A nanobody against a bacterial response regulatory domain

The target was a bacterial protein containing a response regulatory domain. The site on it was a patch of helices and loops where hydrophobic side chains lay among polar and charged ones.

The target sequence was: MNDDDRPRKPKVIIVDDDRDTREMLTLALELEGFDVGQAANGLRLISAMHVDRPDVILLDVMMSWIDGFELCRAIKKNETFHDIPVIFVSARKSVEDERAGIEAGAIDYFSKPLDMDRLVGRIREILAGRGAVQLTAPA

The starting binder, a nanobody of 117 residues, was: QLQLVESGGGLVQAGGSMRLSCAASGFIGNLIVGWHRQAPGKQRELVAKIQGDITSYDDSVKGRFTISRDNTKNTVYLQMNSLKVEDTAVYYCAAIEPSPRILKAYWGQGTQVTVSS

The two are predicted to dock like this:
Amino acid sequence: MNDDDRPRKPKVIIVDDDRDTREMLTLALELEGFDVGQAANGLRLISAMHVDRPDVILLDVMMSWIDGFELCRAIKKNETFHDIPVIFVSARKSVEDERAGIEAGAIDYFSKPLDMDRLVGRIREILAGRGAVQLTAPA
Amino acid sequence: QLQLVESGGGLVQAGGSMRLSCAASGFIGNLIVGWHRQAPGKQRELVAKIQGDITSYDDSVKGRFTISRDNTKNTVYLQMNSLKVEDTAVYYCAAIEPSPRILKAYWGQGTQVTVSS
């Protein structure tokens, strides 16, 4: 369907060192109308952000190169990228892990196994606020 | 802009030692610097990293490999002792600049390590 007046597809980058998780999330989010990138680790995410800035980052906490909390704090301190919303997606379910994620600067925290409808709804809610501010289109 | 160049790879017999160097074109004291490797048919894996004075290692190399840094030479080293055939891989140096002003990642091109039985 062609709609020349619509905003471009929102860009989501999934950061997770598990390939099956990245591929599953990619397929699910693409079916929901997102442009999806993948990064296996923090090095790949950082490089991708400089080439093709995402609208939302889905970030795993448990990664080998740099942990997700540390990476989120680094993103949120960065002059160029601090305003990109970060959502944690993690197998860790504790209240302490969720609180640590929010303290690191993430806007939300989802535990696995994921409720995809709730995740997609949250992403859309976050982007609608930004879209209203950022997409004042000419008449 | 920062360039990383690996050296020191080659052929070594099992039980032997080898030292890899990662020479940077600029200051590395504030970076997260590490070595990862990719064996044939396997995914890349982080082997060792250094951030400030803190080091960490993959369990498969603990006690055998040591990462170190010389800030005056802008060089990170990986000393590999008691090498096994399973350590055969291409070894890559990489770094993250986490500062708020920069936030960048850097890669080397890799150096082959082959451990023969």

Numbering runs sequentially along each chain, without an antibody scheme. All structures and outcomes here are computed predictions, plausible but untested by experiment.

At the start, the binder's CDR3 lay across the target's L43, I46, W65 and I66 and reached H50 and the stretch from A74 to N78. Residues from CDR1, CDR2 and the framework met the target's S64 to I66 loop. Each candidate made one substitution in the best design so far, the incumbent.

Versus the starting design, the K104Y variant was probably the stronger binder. This CDR3 position rested against the target's H50 before and after, and an aromatic ring may suit a histidine neighbour better than a flexible, positive lysine does. Although the binder's Q51 lost its hydrogen bond to the target's E70, K104Y became the incumbent.

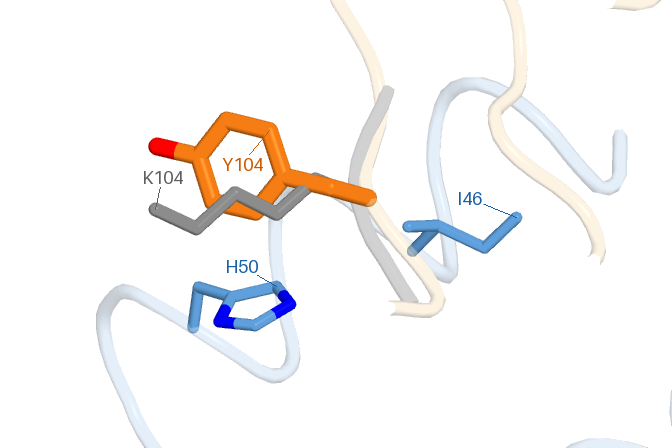
K104Y is shown with the old side chain in gray, the new one in orange, and target residues I46 and H50 in blue. In every panel, a dashed line is a polar contact in that particular model; the description keeps to bonds found in a majority of the models.

There was reason to expect that A94Y made binding much weaker. The alanine, at the base of CDR3, had been tucked against the target's L43 and W65. With tyrosine, the model could not place the binder reliably, perhaps because the ring had no room there.

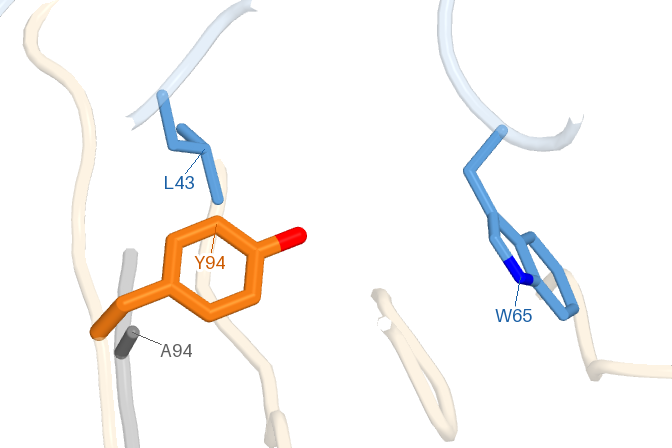
A94Y is shown beside target residues L43 and W65.

By the model's reckoning, S99T gave a far weaker binder than the incumbent. Neither serine nor threonine at this CDR3 position kept a consistent contact with the target, and the bond from the binder's Q51 to the target's E70 even returned. The contacts did not explain the result.

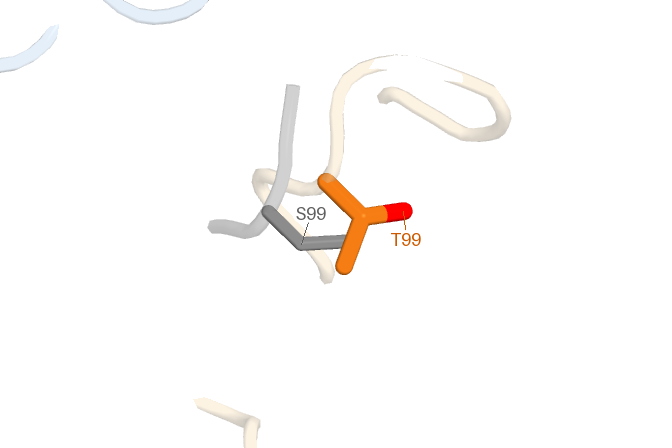
S99T is shown with no target residue near enough to draw.

The I96V change was predicted to hurt binding badly. This CDR3 isoleucine had sat amid the target's L43, I46, W65 and I66. Valine is only one carbon smaller, yet no dependable complex emerged, which suggested that this hydrophobic cluster needed the full reach of isoleucine.

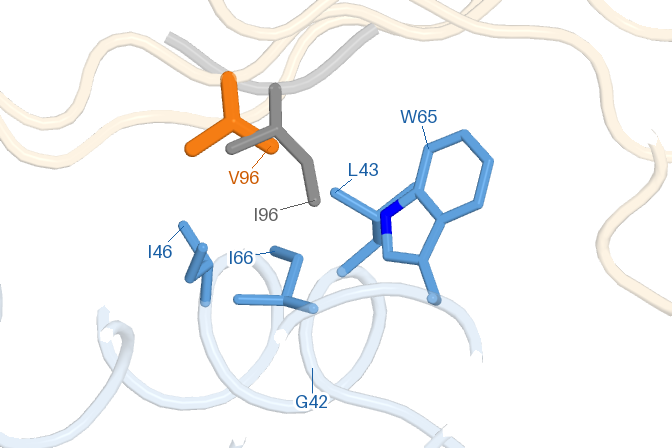
I96V is shown among target residues L43, I46, W65 and I66.

Against the incumbent, the P100H variant was probably much the weaker binder. The CDR3 proline had leaned on the target's A74 and K77 while its backbone hydrogen-bonded to N78. Histidine left the binding geometry uncertain. Proline restricts the backbone, so it may have held the loop in shape for those contacts.

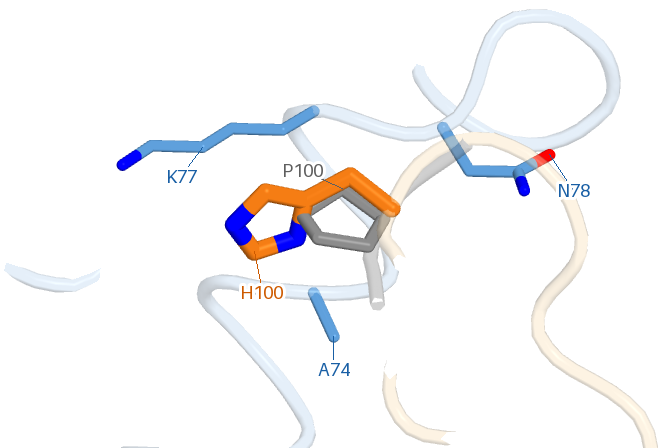
P100H is shown with target residues A74, K77 and N78.

P100L could be expected to weaken binding greatly. Leucine offered a nonpolar surface for the target's A74 and K77, as proline had, but the model found no convincing arrangement. Together with histidine, this pointed to proline's shape and rigidity as the likely requirement.

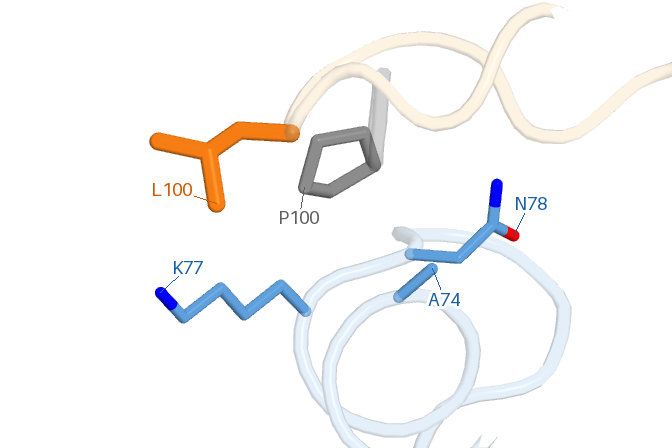
P100L is shown with target residues A74, K77 and N78.

As the model judged it, Y106R gave a far weaker binder. The CDR3 tyrosine had only grazed the target's L43, so direct contact hardly explained why the arginine variant could not be placed with confidence. The ring may have supported the binder's own loop.

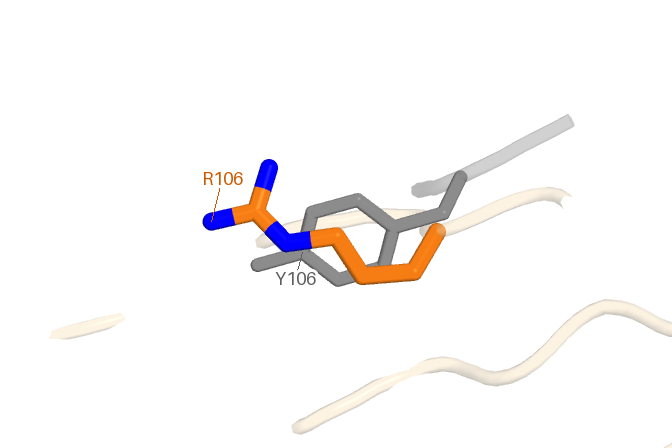
Y106R is shown with no target residue in drawing range.

The G34N change hurt predicted binding severely. This CDR1 glycine had made only glancing contact with the target's W65, and with asparagine no trustworthy complex was found. Having no side chain may have been useful here, leaving space for the target's tryptophan.

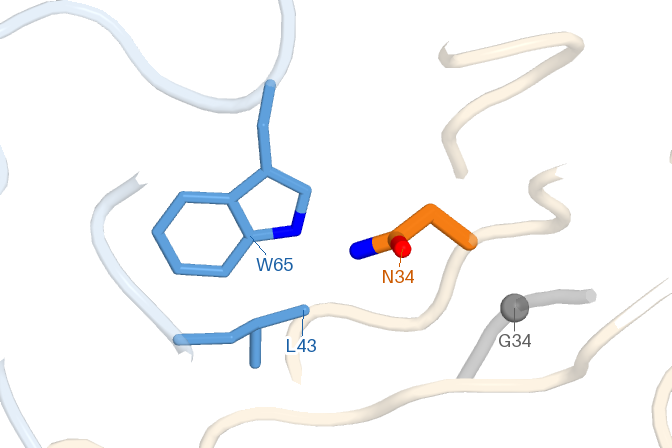
G34N is shown beside target residues L43 and W65.

Compared with the incumbent, A94V probably bound far more weakly. Alanine had fitted against the target's L43 and W65, whereas valine left the binder's position unresolved. As with tyrosine, crowding seemed the likely cause, even though these neighbours were hydrophobic.

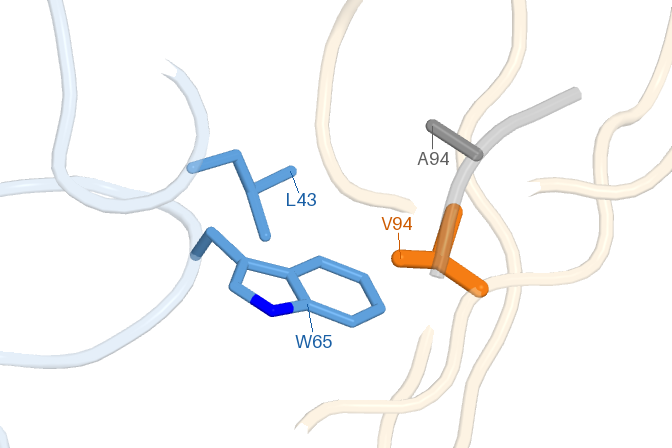
A94V is shown beside target residues L43 and W65.

There were grounds to expect much weaker binding from L103T. The CDR3 leucine had nestled among the target's I46, A74, I75 and N78, with a backbone hydrogen bond to H50. The variant had no reliable binding mode. Threonine, shorter and more polar, presumably could not fill this largely greasy pocket.

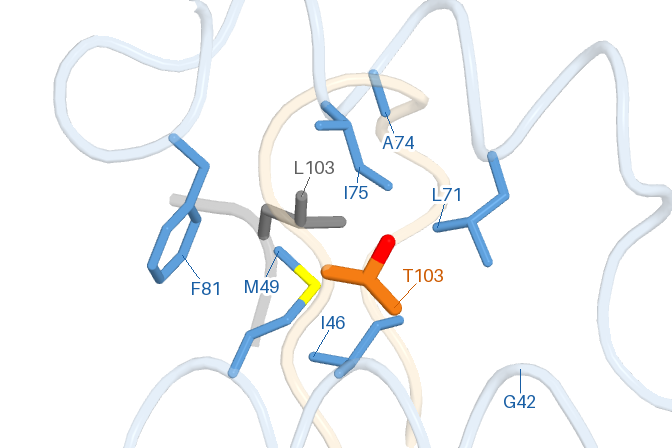
L103T is laid onto the earlier design's pose, with target residues including I46, M49, A74, I75 and F81.

By the model's reckoning, the P98T variant was a stronger binder than the incumbent. This CDR3 proline had only brushed the target's I66, E70 and A74, while threonine settled against A74. The binder's S99 gained a backbone hydrogen bond to the target's N78, and its Q51 again bonded to the target's E70. The binder's P100 gave up contact with the target's K77 but formed a backbone-to-backbone hydrogen bond with E79. Removing this proline may have freed the loop to align its backbone with the target. K104Y/P98T became the incumbent.

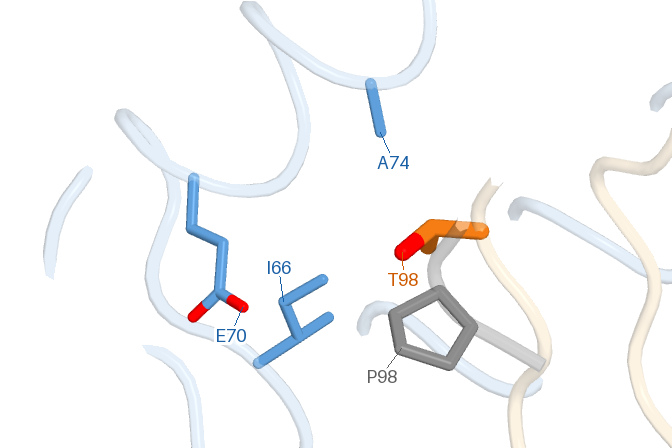
P98T is shown with target residues I66, E70 and A74.

The K49I change was computed to hurt binding greatly. The CDR2 lysine had lain against the target's W65 and hydrogen-bonded to the backbone of S64 and W65. Isoleucine still touched W65 but made no such bonds, a likely cause of the decline. The binder's L46, A94 and I96 also lost contact with the target's S64, W65 and I66, respectively.

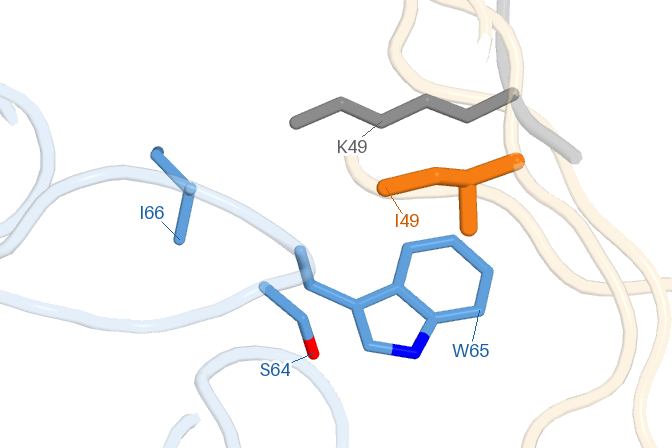
K49I is shown with target residues S64, W65 and I66.

Versus the incumbent, K49V was probably a much weaker binder. Valine likewise stayed against the target's W65 without bonding to the loop's backbone. This time no other contacts changed, strengthening the inference that lysine's hydrogen bonds mattered in themselves.

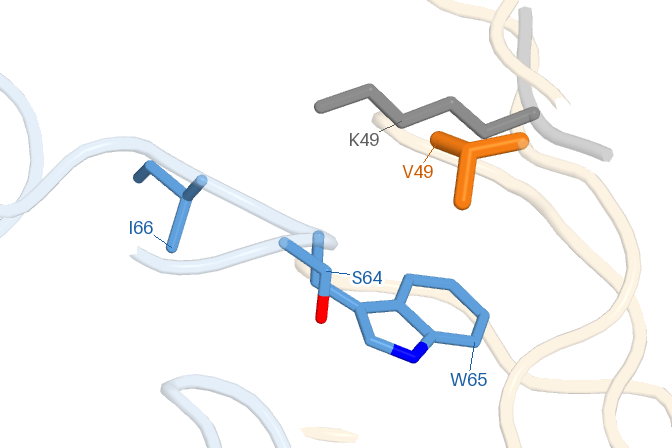
K49V is shown with target residues S64, W65 and I66.

There was reason to expect that L103W made binding far weaker. Tryptophan kept leucine's target contacts, which by now included F81, and added M49 and L71. The binder's I32 also reached the target's W65, and its P100 and R101 leaned on the target's E79. However, the binder's I96 and T98 came away from the target's I66 and A74, and P100 lost its backbone bond to the target's N78. The larger ring may have filled the pocket at the cost of unseating the loop.

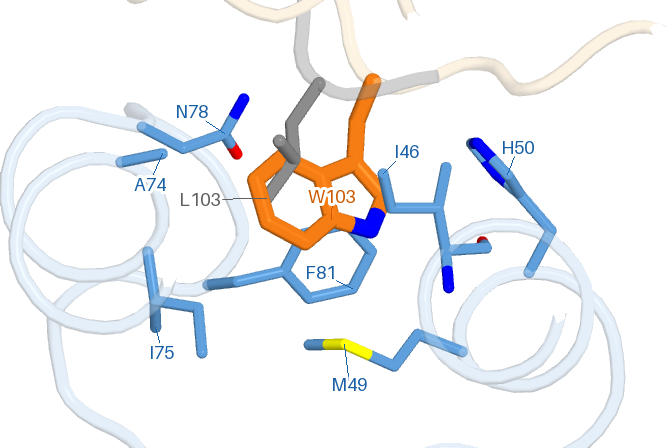
L103W is shown among target residues I46, M49, H50, A74, I75, N78 and F81.

In the model's estimate, K49H bound much more weakly than the incumbent. Histidine kept both the contact and the backbone bond with the target's W65, and the binder's I32 gained a contact there, but the bond to the target's S64 disappeared. Lysine's long reach and charged tip seemed best suited to that loop's carbonyl oxygens.

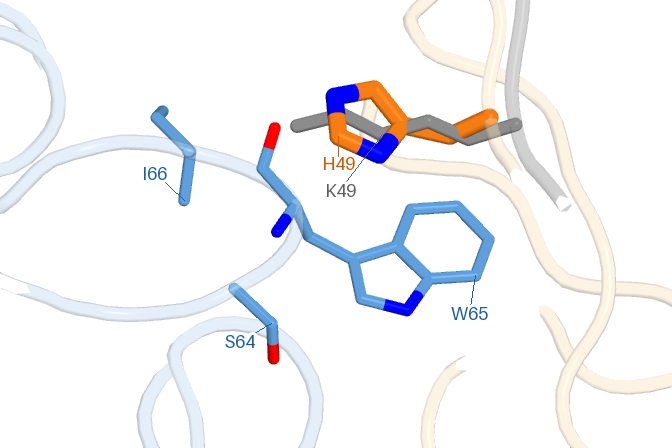
K49H is shown with target residues S64, W65 and I66.

The S99L change hurt modelled binding, plainly though not drastically. In this incumbent, serine's backbone hydrogen-bonded to the target's N78, which leucine merely skimmed. The binder's L103 lost touch with the target's F81, while its R101 came to rest on the target's E79. Since threonine had also fared poorly, a small serine may have suited the loop's conformation better.

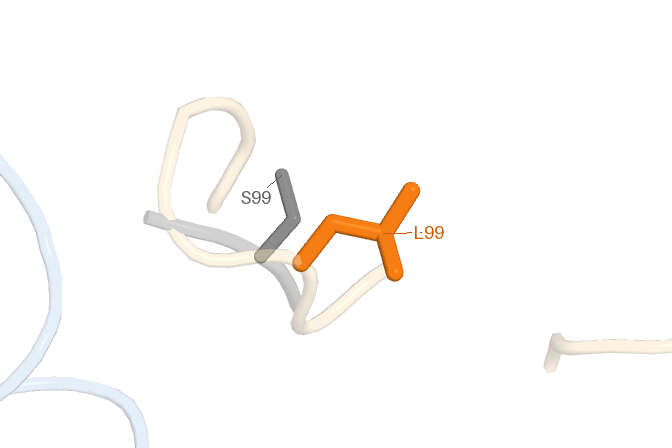
S99L is shown with no target residue close enough to appear.

Next to the incumbent, the G34W variant was probably far the weaker binder. Where glycine had lightly met the target's W65, tryptophan pressed on L43. The binder's I32, H36 and L46 lost their contacts with the target's I66, W65 and S64, respectively, as though the added bulk had wedged that loop away.

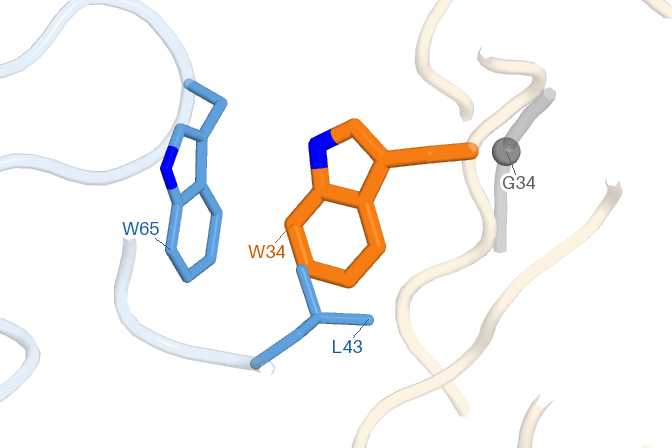
G34W is shown beside target residues L43 and W65.

G34N, now made on K104Y/P98T, could be expected to weaken binding greatly. Asparagine lay more fully against the target's W65 than glycine had, but the binder's H36 shifted from W65 to the target's L43. The binder's A94 and I96 also parted from the target's W65 and I66. Again, a side chain here appeared to displace its neighbours' contacts.

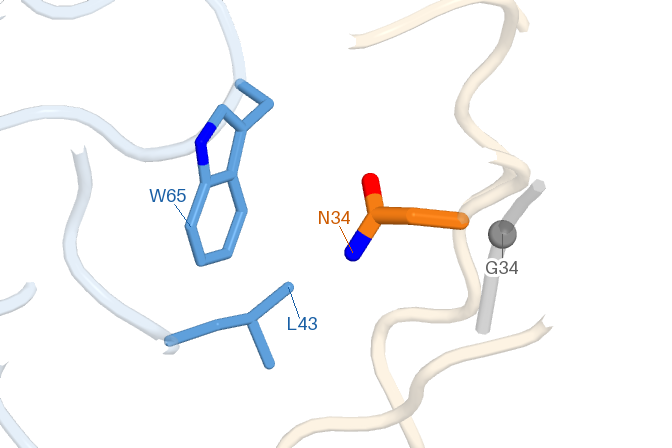
G34N is shown with target residues L43 and W65.

The best design overall was K104Y/P98T, predicted to bind far better than the start, with a confidently modelled interface.

Its sequence was: QLQLVESGGGLVQAGGSMRLSCAASGFIGNLIVGWHRQAPGKQRELVAKIQGDITSYDDSVKGRFTISRDNTKNTVYLQMNSLKVEDTAVYYCAAIETSPRILYAYWGQGTQVTVSS

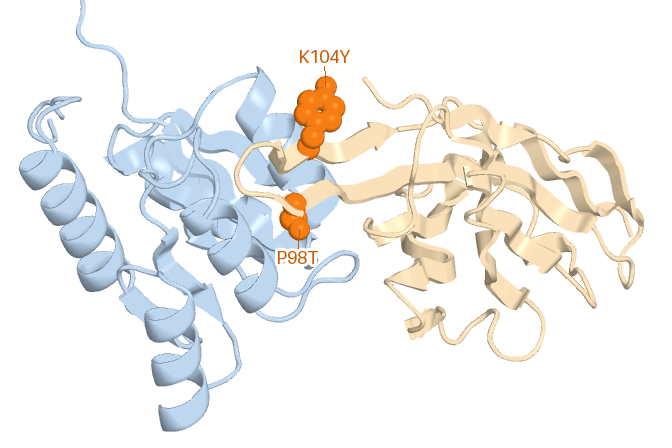
The whole final complex is shown with the target in pale blue, the binder in pale orange, and the side chains from K104Y/P98T as orange spheres.

So what did this target want from a binder? The predictions favored closely fitted hydrophobic side chains in CDR3: isoleucine at 96 for the target's L43, I46, W65 and I66, and leucine at 103 for its pocket around I46, A74, I75 and F81. Beside the target's W65, they favored keeping the binder's G34 and A94 small, with K49 donating hydrogen bonds to the target's backbone. They preferred tyrosine at binder position 104 against the target's H50, and a loop of T98, S99 and P100 that met the target's A74 and bonded through its backbone to N78 and E79.

Other features of the final model were never tested by substitution. These included a salt bridge from the binder's R101 to the target's E79, a hydrogen bond from its W107 to the target's S47, and a possibly repulsive approach between its R44 and the target's own R44.

The predictions argued against adding bulk at binder positions 34 and 94, shortening I96, making L103 either small and polar or much larger, and the replacements tried for K49, S99, P100 and Y106. Throughout, they favored a side chain that fitted its space over one that gained contacts at its neighbours' expense.